# Substitutions in a minibinder against Apolipoprotein D

The target was Apolipoprotein D from Pectinidae.

Target sequence: MTGPLQVLLLLGTASLLQASCPTIPIIADFDINRYAGTWYESERFDNPFEWYTRCVSDTYITREDGSYTVLYNRIGTWTGSNRTTEGTLDLFDDVHPGQFRASFAGWLPSGNYYVIDTDYDNYSIVYSCSDVYGFTHVELAWIMSRERNGVTRRQRSKLYSRLSSLGIDTTQFIESDQTGCDA

Starting binder sequence: EKSLPQKLQEDSIFIFTAYDDIQKGREDESDPEYVAIAAKLNDDDMRKLFEIVVKLMVLYKAEKKAQ

Modelled complex:
Amino acid sequence: MTGPLQVLLLLGTASLLQASCPTIPIIADFDINRYAGTWYESERFDNPFEWYTRCVSDTYITREDGSYTVLYNRIGTWTGSNRTTEGTLDLFDDVHPGQFRASFAGWLPSGNYYVIDTDYDNYSIVYSCSDVYGFTHVELAWIMSRERNGVTRRQRSKLYSRLSSLGIDTTQFIESDQTGCDA
Amino acid sequence: EKSLPQKLQEDSIFIFTAYDDIQKGREDESDPEYVAIAAKLNDDDMRKLFEIVVKLMVLYKAEKKAQ
């Protein structure tokens, strides 16, 4: 098996030729109060922050400045324990509503946290794009639902089409495990 | 299929978990071996570790897809 460091070196040099993170459309009338509350994770791009988790949800608590306190809740499948991490979503400015800088831990880099589409009552699409070591960028995406059982199949197809039209590769989605969430 | 070899994924998340437990005064809820490792790390180390793990995950998936 080729070692991870050798693969990293090869792909790292190729990544210098890739375009920067794409420009994401804004939601001009984003309503911070309608978006608040709990969103259950339906699907995500795989990432190390969420390995070995189930029952993932985010609870958004409004602050007066148009920002949020966010409670990232999950069950760690290794221990079966409930875990909560508090973070913040700080608005970049008042002309890009729904676009935030996320911070969840002192050691974790802050990142872009863009709500790119939502109907407030059923679904939300969240997108993030980060540059790693200046050689590549890493895209993350989430489909969130007000219901733990997720969005409908028809809605999922619409959301996938929207993401594809933005150049976001929906084959990277994995289903989030929302089973057994009541202790 | 795992995003990385299983042992690397497990070591990564257990170190992240142990570091968080130390910061919150809950180190007795994590495996002592990982607590001992995490106790020697600082925020810069953790950030670098996380970024390396993300990059390896991207490369590992690209290798699996191409082959």
């Amino acid at each position: 098996m080729t070692g991870p460091l050798q693969v990293l070196l090869l792909l790292g040099t190729a990544s210098l030729l890739q375009a920067s993170c794409p420009t994401i459309p804004i939601i001009a009338d984003f309503d911070i109060n309608r978006y608040a509350g709990t969103w259950y994770e339906s699907e995500r791009f795989d990432n190390p922050f969420e390995w070995y988790t189930r029952c993932v949800s985010d609870t958004y608590i409004t602050r007066e400045d148009g920002s949020y306190t966010v409670l990232y809740n999950r069950i760690g499948t290794w221990t079966g324990s409930n875990r909560t991490t508090e973070g913040t979503l700080d608005l970049f400015d008042d002309v890009h509503p729904g676009q935030f800088r996320a911070s969840f831990a002192g050691w974790l880099p802050s990142g872009n946290y863009y709500v790119i589409d939502t109907d407030y009552d059923n679904y939300s699409i969240v997108y993030s794009c980060s540059d790693v070591y200046g050689f590549t960028h890493v895209e993350l995406a989430w489909i969130m639902s007000r219901e733990r059982n997720g969005v409908t199949r028809r809605q999922r197809s619409k959301l996938y089409s929207r993401l594809s039209s933005l150049g976001i590769d929906t084959t990277q989605f994995i289903e989030s495990d929302q089973t057994g969430c009541d202790a | 299929e795992k995003s990385l070899p299983q042992k690397l994924q497990e070591d990564s998340i257990f170190i992240f978990t142990a570091y968080d437990d130390i910061q919150k005064g809950r180190e007795d809820e994590s495996d002592p071996e990982y607590v001992a490792i995490a106790a020697k790390l600082n925020d810069d180390d953790m950030r670098k570790l996380f970024e390396i793990v993300v990059k390896l995950m991207v490369l590992y998936k690209a290798e699996k897809k191409a082959q």

All structures and binding outcomes described here were predicted by computation rather than measured.

## Candidate 1: Phe16→Met

Phe16→Met was predicted to make the binder tighter than the starting design. At this position in the binder's first helix, both side chains rested against the target's Trp107. The pose shifted, however: binder Glu10 gained a hydrogen bond to target Tyr52, binder Phe14 met the same tyrosine, and binder Ile13 reached target Pro48, while the third helix gave up some packing. Flexible methionine may have let the first helix settle more comfortably than a rigid ring allowed. This candidate became the incumbent, the best design so far and the basis for further substitutions.

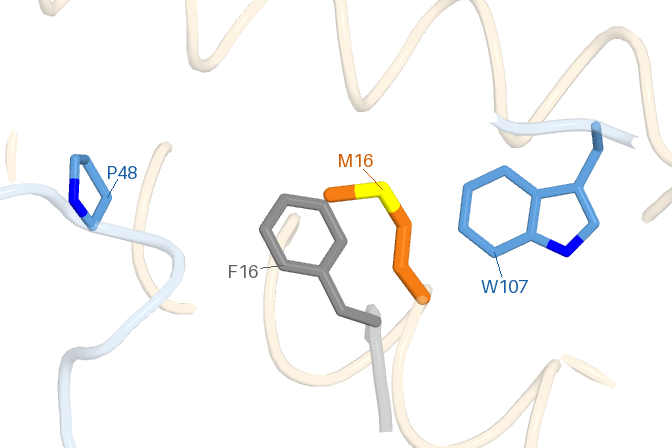
Phe16→Met beside target Pro48 and Trp107, with the old side chain gray, the new one orange and the target's residues blue. In every panel, a dashed line is a polar contact in that particular model; the discussion ignores those that don't recur across predictions.

## Candidate 2: Phe14→Trp

For Phe14→Trp, modelling indicated severely impaired binding. The first-helix phenylalanine had touched target Tyr52 and Trp78, whereas tryptophan kept Trp78 and exchanged Tyr52 for Thr79. As the pose moved, binder Glu10 lost its hydrogen bond and binder Ile13 left target Pro48 and Phe49. The larger ring probably displaced the helix, and new packing along the third helix did not compensate. Phe14 was retained.

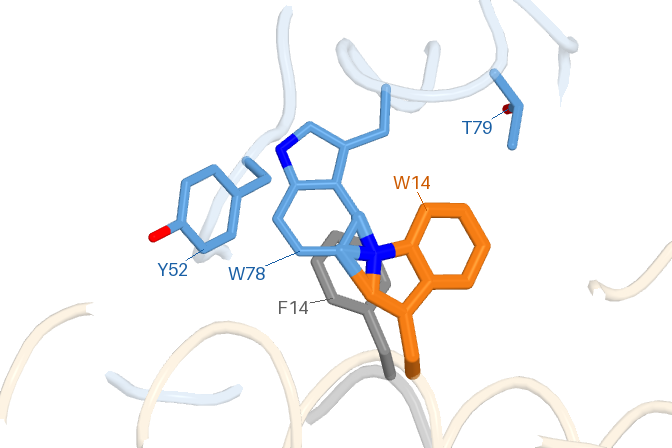
Phe14→Trp with target Tyr52, Trp78 and Thr79.

## Candidate 3: Asp21→Tyr, Gln23→Val, Asp31→Trp and Val58→Ile

Together, these substitutions seemed to hurt predicted binding badly, and no reliable placement of the binder emerged. In the incumbent, Asp21 had formed a salt bridge with target Arg83, and third-helix Val58 had lain against target Tyr133 and Thr136. Binder Gln23 and Asp31 had only grazed target Trp107 and Trp78, respectively. Losing the charge pair was a plausible cause, but its effect could not be separated from the others. The incumbent stood.

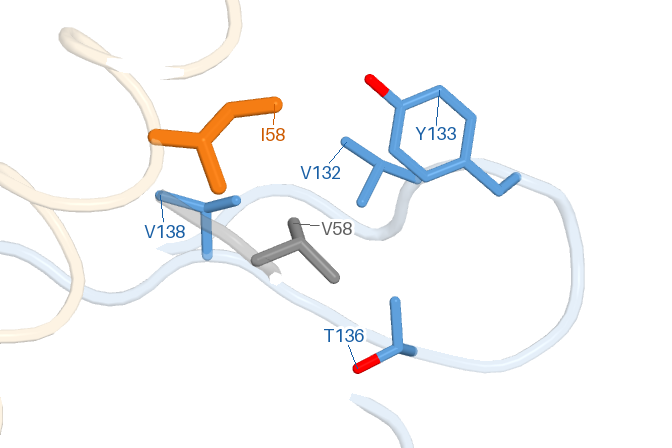
Val58→Ile, laid onto the earlier design's pose, with target Val132, Tyr133, Thr136 and Val138.

## Candidate 4: Gln9→Leu and Asp20→Ala

The variant with Gln9→Leu and Asp20→Ala was expected to bind more strongly than the incumbent. In the first helix, Gln9 had contacted target Trp51, and leucine extended that contact to target Pro48. Binder Asp20 had lacked a stable partner, while alanine brushed target Trp107. Elsewhere, binder Tyr60 gained a hydrogen bond to target Asp46 and packing against Trp51, and binder Val54 reached target Val132. Leucine plausibly suited the nonpolar proline and tryptophan rings better than an amide did, although neither substitution was tested alone. Both were carried forward.

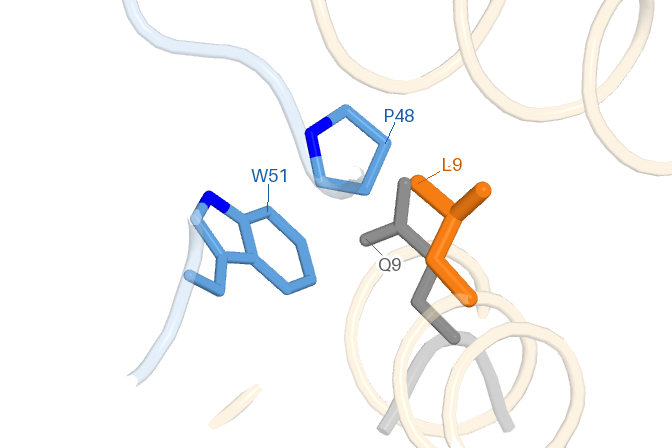
Gln9→Leu with target Pro48 and Trp51.

## Candidate 5: Gln6→Glu and Met57→Gln

The prediction was that Gln6→Glu with Met57→Gln greatly weakened binding. Binder position 6 stayed against target Trp51. In the third helix, Met57 had spanned target Pro48 and Phe49, whereas glutamine touched only Pro48. An amide placed against a nonpolar surface can lose water without gaining hydrogen bonds, which made position 57 the likelier source of the penalty. The pair was discarded.

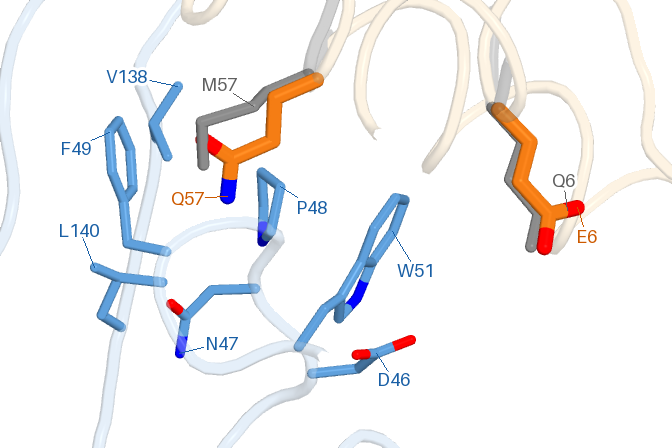
Met57→Gln and Gln6→Glu among target residues including Pro48, Phe49 and Trp51.

## Candidate 6: Ile13→Val

Ile13→Val left the modelled binder neither appreciably tighter nor looser. Although one carbon smaller, valine preserved the first helix's contacts with target Pro48 and Phe49, suggesting that either branched hydrophobic side chain sufficed. Binder Met57 traded target Phe49 for Val138 without evident cost, so the lost Phe49 contact alone probably did not explain the preceding result. The incumbent kept Ile13.

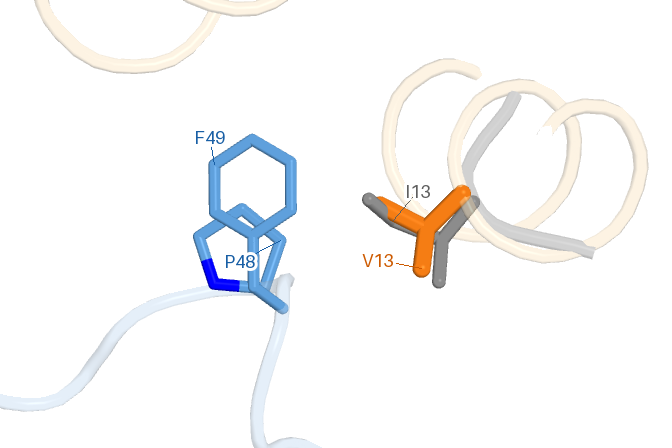
Ile13→Val with target Pro48 and Phe49.

## Candidate 7: Arg47→Lys

For Arg47→Lys, the calculation returned essentially unaltered binding. Both side chains leaned from the third helix onto target Trp107. Each offers an aliphatic stalk ending in a positive charge, which probably made them interchangeable beside the ring. Arg47 remained.

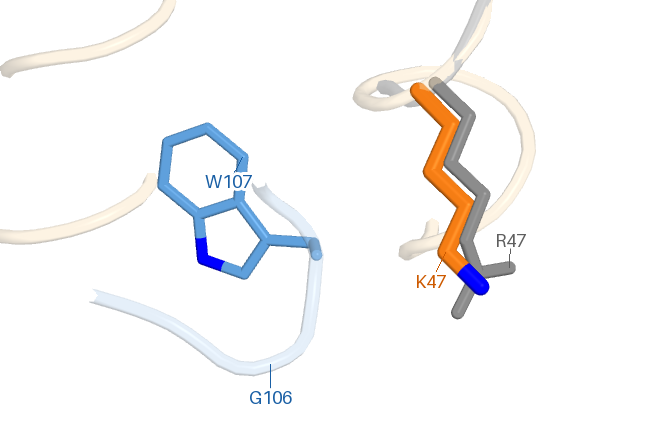
Arg47→Lys with target Gly106 and Trp107.

## Candidate 8: Lys2→Val, Ile13→Leu, Thr17→Lys and Lys24→Asn

This combination appeared very damaging to predicted binding and gave no trustworthy pose. The incumbent's Lys2 had hydrogen-bonded to target Tyr52, its Ile13 had met target Pro48 and Phe49, its Thr17 had contacted target Trp78, and its Lys24 had skimmed target Thr85. Valine could not supply that side-chain hydrogen bond, and lysine at position 17 may have brought positive charge too near target Arg83. Neither explanation was isolated, and none of the substitutions was kept.

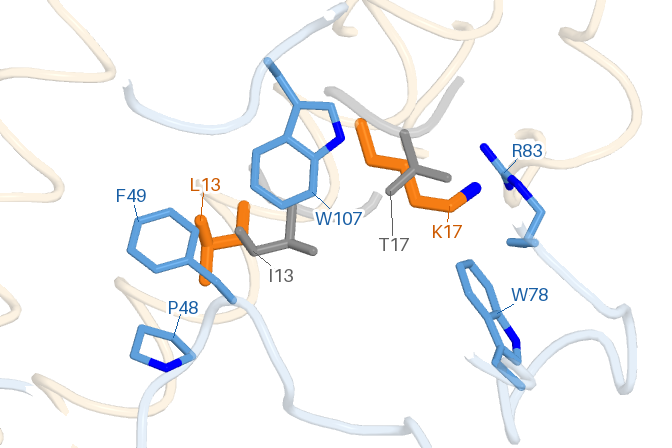
Ile13→Leu and Thr17→Lys with target Pro48, Phe49, Trp78, Arg83 and Trp107.

## Candidate 9: Lys24→Asn, Arg26→Phe, Asp43→Ala and Lys65→Arg

This variant was expected to bind more weakly than the incumbent. Replacing Arg26 in the binder's loop removed a positive charge near target Arg83, but neither the new Phe26 nor Asn24 found a lasting partner. In the third helix, Ala43 retained only a trace of aspartate's packing against target Trp107, and Arg65 scarcely reached target Gln172. Thinner coverage of the tryptophan may have outweighed any relief of repulsion, though the cause remained uncertain. The incumbent was unchanged.

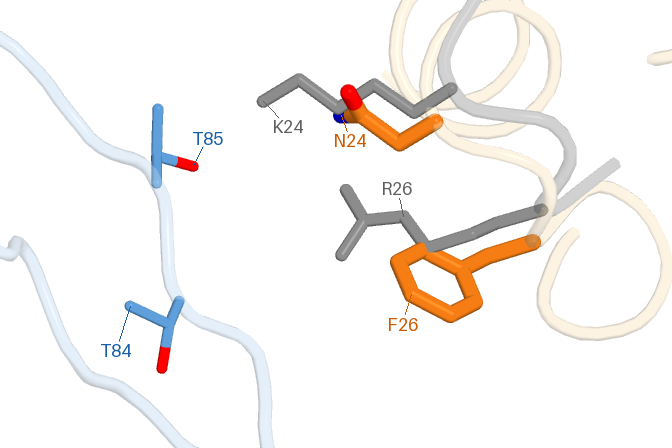
Arg26→Phe and Lys24→Asn with target Thr84 and Thr85.

## Candidate 10: Leu9→Lys and Met46→His

Computation suggested that Leu9→Lys with Met46→His sharply weakened binding, leaving the binder without a dependable pose. Its Leu9 had covered target Pro48 and Trp51, and its third-helix Met46 had rested on target Trp107. Both substitutions put polar groups where hydrophobic side chains had met rings, so either could have been responsible. Neither was adopted.

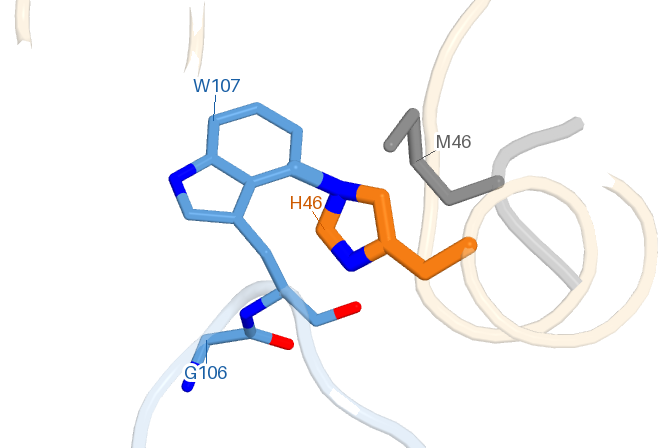
Met46→His with target Gly106 and Trp107.

## Candidate 11: Asp21→Leu, Lys24→Met, Arg47→Ala and Tyr60→Leu

These substitutions were predicted to make a far looser binder, whose position on the target could not be settled. Leucine could reproduce neither binder Asp21's salt bridge to target Arg83 nor binder Tyr60's hydrogen bond to target Asp46. The set also removed the tyrosine ring from target Trp51 and the long Arg47 side chain from target Trp107, while binder Lys24 had offered only a marginal contact. The added hydrophobicity apparently could not replace these specific interactions. The incumbent stood.

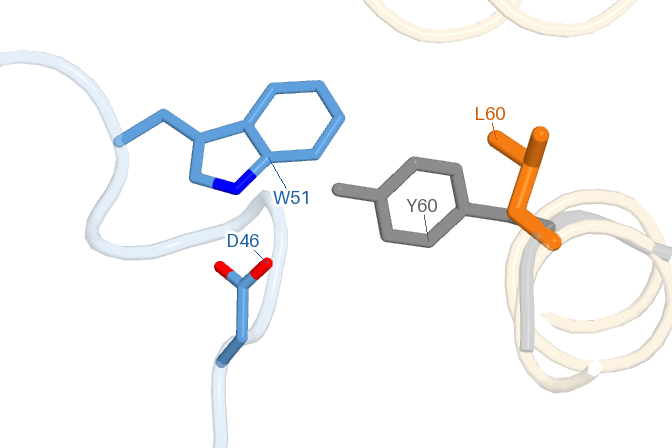
Tyr60→Leu, laid onto the earlier design's pose, with target Asp46 and Trp51.

## Candidate 12: Pro5→Val, Gln6→Glu, Ile13→Val and Lys55→Gly

Modelling of this set indicated improved binding. In the third helix, Lys55 had lain against target Tyr133, whereas glycine made a backbone hydrogen bond to it. Binder Glu6 kept the contact with target Trp51, binder Val13 kept target Pro48 and Phe49, and binder Tyr60 added packing against target Asp46. Binder position 5 had no consistent contact before or after, although replacing proline might have affected the start of the helix.

The new hydrogen bond may have helped, but no single substitution could be credited. Because Gln6→Glu was tolerated here, suspicion for the fifth candidate fell more firmly on Met57→Gln. All four substitutions entered the incumbent.

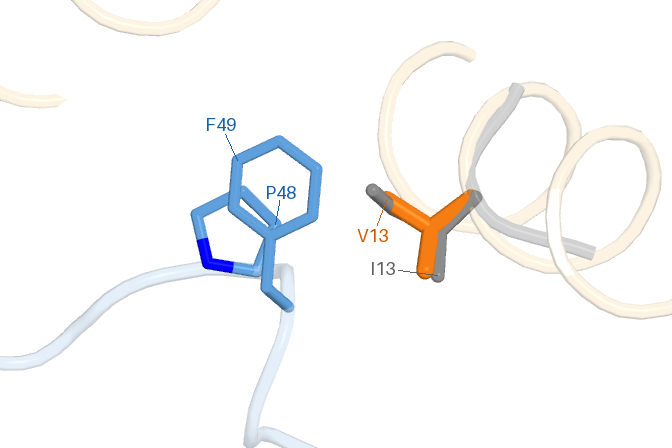
Ile13→Val beside target Pro48 and Phe49.

## Candidate 13: Glu6→Tyr

Glu6→Tyr seemed roughly neutral for predicted binding. Tyrosine stayed against target Trp51 and added a hydrogen bond to target Tyr52, while binder Lys64 gained a salt bridge with target Asp46. However, binder Thr17 lost its packing against target Trp78, and binder Glu29 lost its backbone hydrogen bond to that residue. The gains and losses may have cancelled. Glu6 was retained.

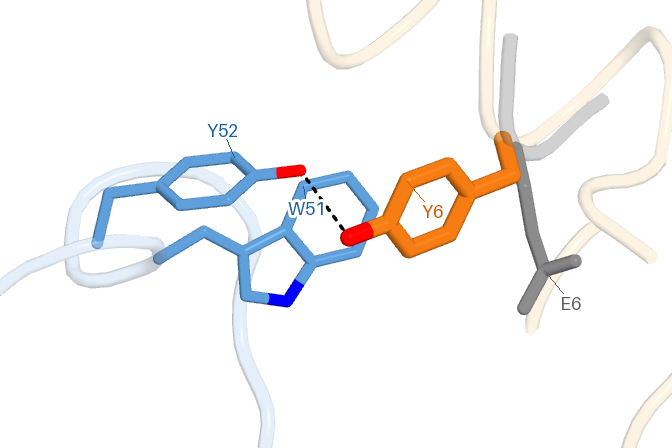
Glu6→Tyr with target Trp51 and Tyr52.

## Candidate 14: Met16→Phe and Arg26→Tyr

The variant with Met16→Phe and Arg26→Tyr was expected to show weaker binding than the incumbent. The restored phenylalanine touched target Phe49 as well as Trp107. In the binder's loop, Tyr26 removed the like charge near target Arg83 but made no regular contact, and Glu29 lost its backbone hydrogen bond to target Trp78. The result agreed with the earlier preference for Met16, although the loop substitution could also have contributed. Both were rejected.

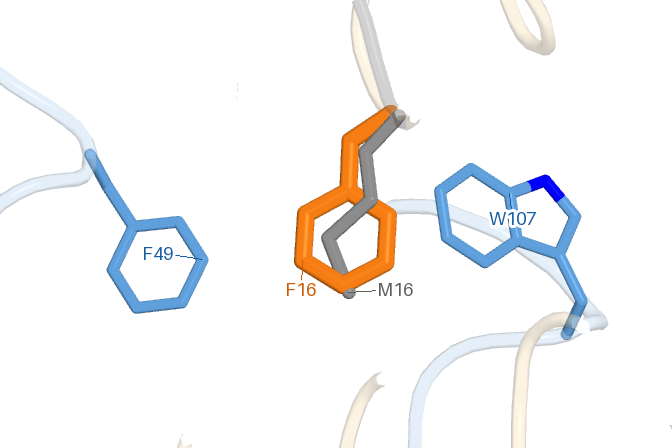
Met16→Phe with target Phe49 and Trp107.

## Candidate 15: Leu9→Tyr

The prediction was that Leu9→Tyr greatly weakened binding. Tyrosine still touched target Pro48 and Trp51, so its own contacts did not explain the decline. Farther away, binder Thr17 and Glu29 lost contacts with target Trp78, while binder Asp31 gained one and binder Glu51 formed a backbone hydrogen bond to target Tyr133. The bulkier ring may have disturbed the fit along the helix. Leu9 remained.

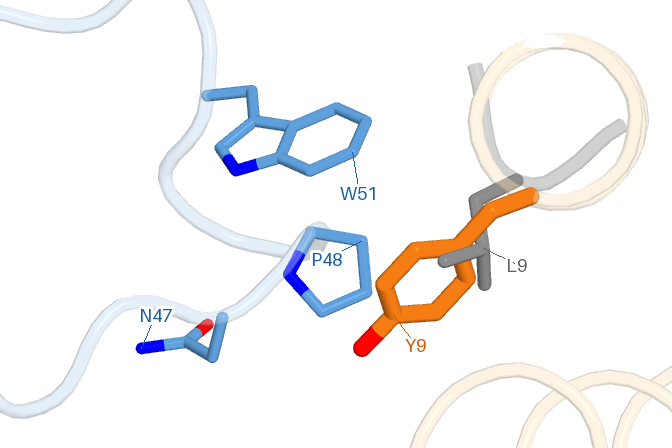
Leu9→Tyr with target Asn47, Pro48 and Trp51.

## The final design

The twelfth candidate was the best overall and was predicted to bind far better than the starting design, with a confidently modelled interface. It carried Pro5→Val, Gln6→Glu, Gln9→Leu, Ile13→Val, Phe16→Met, Asp20→Ala and Lys55→Gly.

Final binder sequence: EKSLVEKLLEDSVFIMTAYADIQKGREDESDPEYVAIAAKLNDDDMRKLFEIVVGLMVLYKAEKKAQ

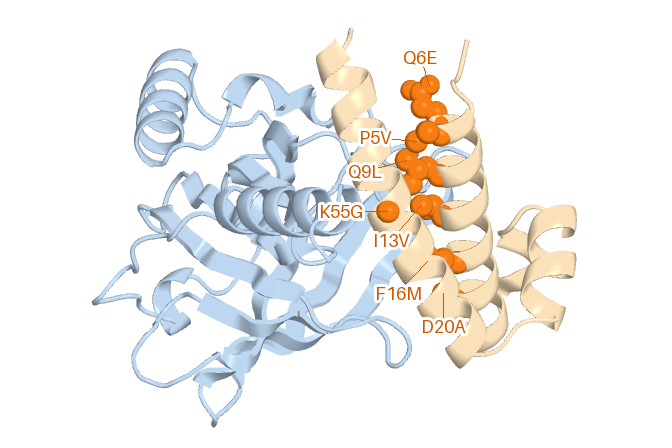
The whole final complex, with the target pale blue, the binder pale orange and the side chains that differ from the start as orange spheres.

## What this target wants from a binder

The predictions favored moderately sized hydrophobic side chains over the target's Pro48, Phe49 and Trp51: leucine at binder position 9, valine or isoleucine at 13, and probably methionine at 57. Binder Phe50 and Val53 also covered this patch but were never varied. Against target Tyr52 and Trp78, position 14 was better served by phenylalanine than by tryptophan. Around target Trp107, the predictions preferred Met16 and accepted arginine or lysine at 47, with binder Tyr19, Asp43 and Met46 completing the packing.

The favored design also paired binder Asp21 and Glu29 with target Arg83, binder Tyr60 with target Asp46, and the backbone of binder Gly55 with target Tyr133, although none of these positions was tested alone.

The clearest substitutions to avoid were larger aromatic residues at positions 9 and 14. Less directly, the combined substitutions argued against polar residues at 9, 46 and 57, against removing Asp21 or Tyr60, and against aromatic replacements for Arg26.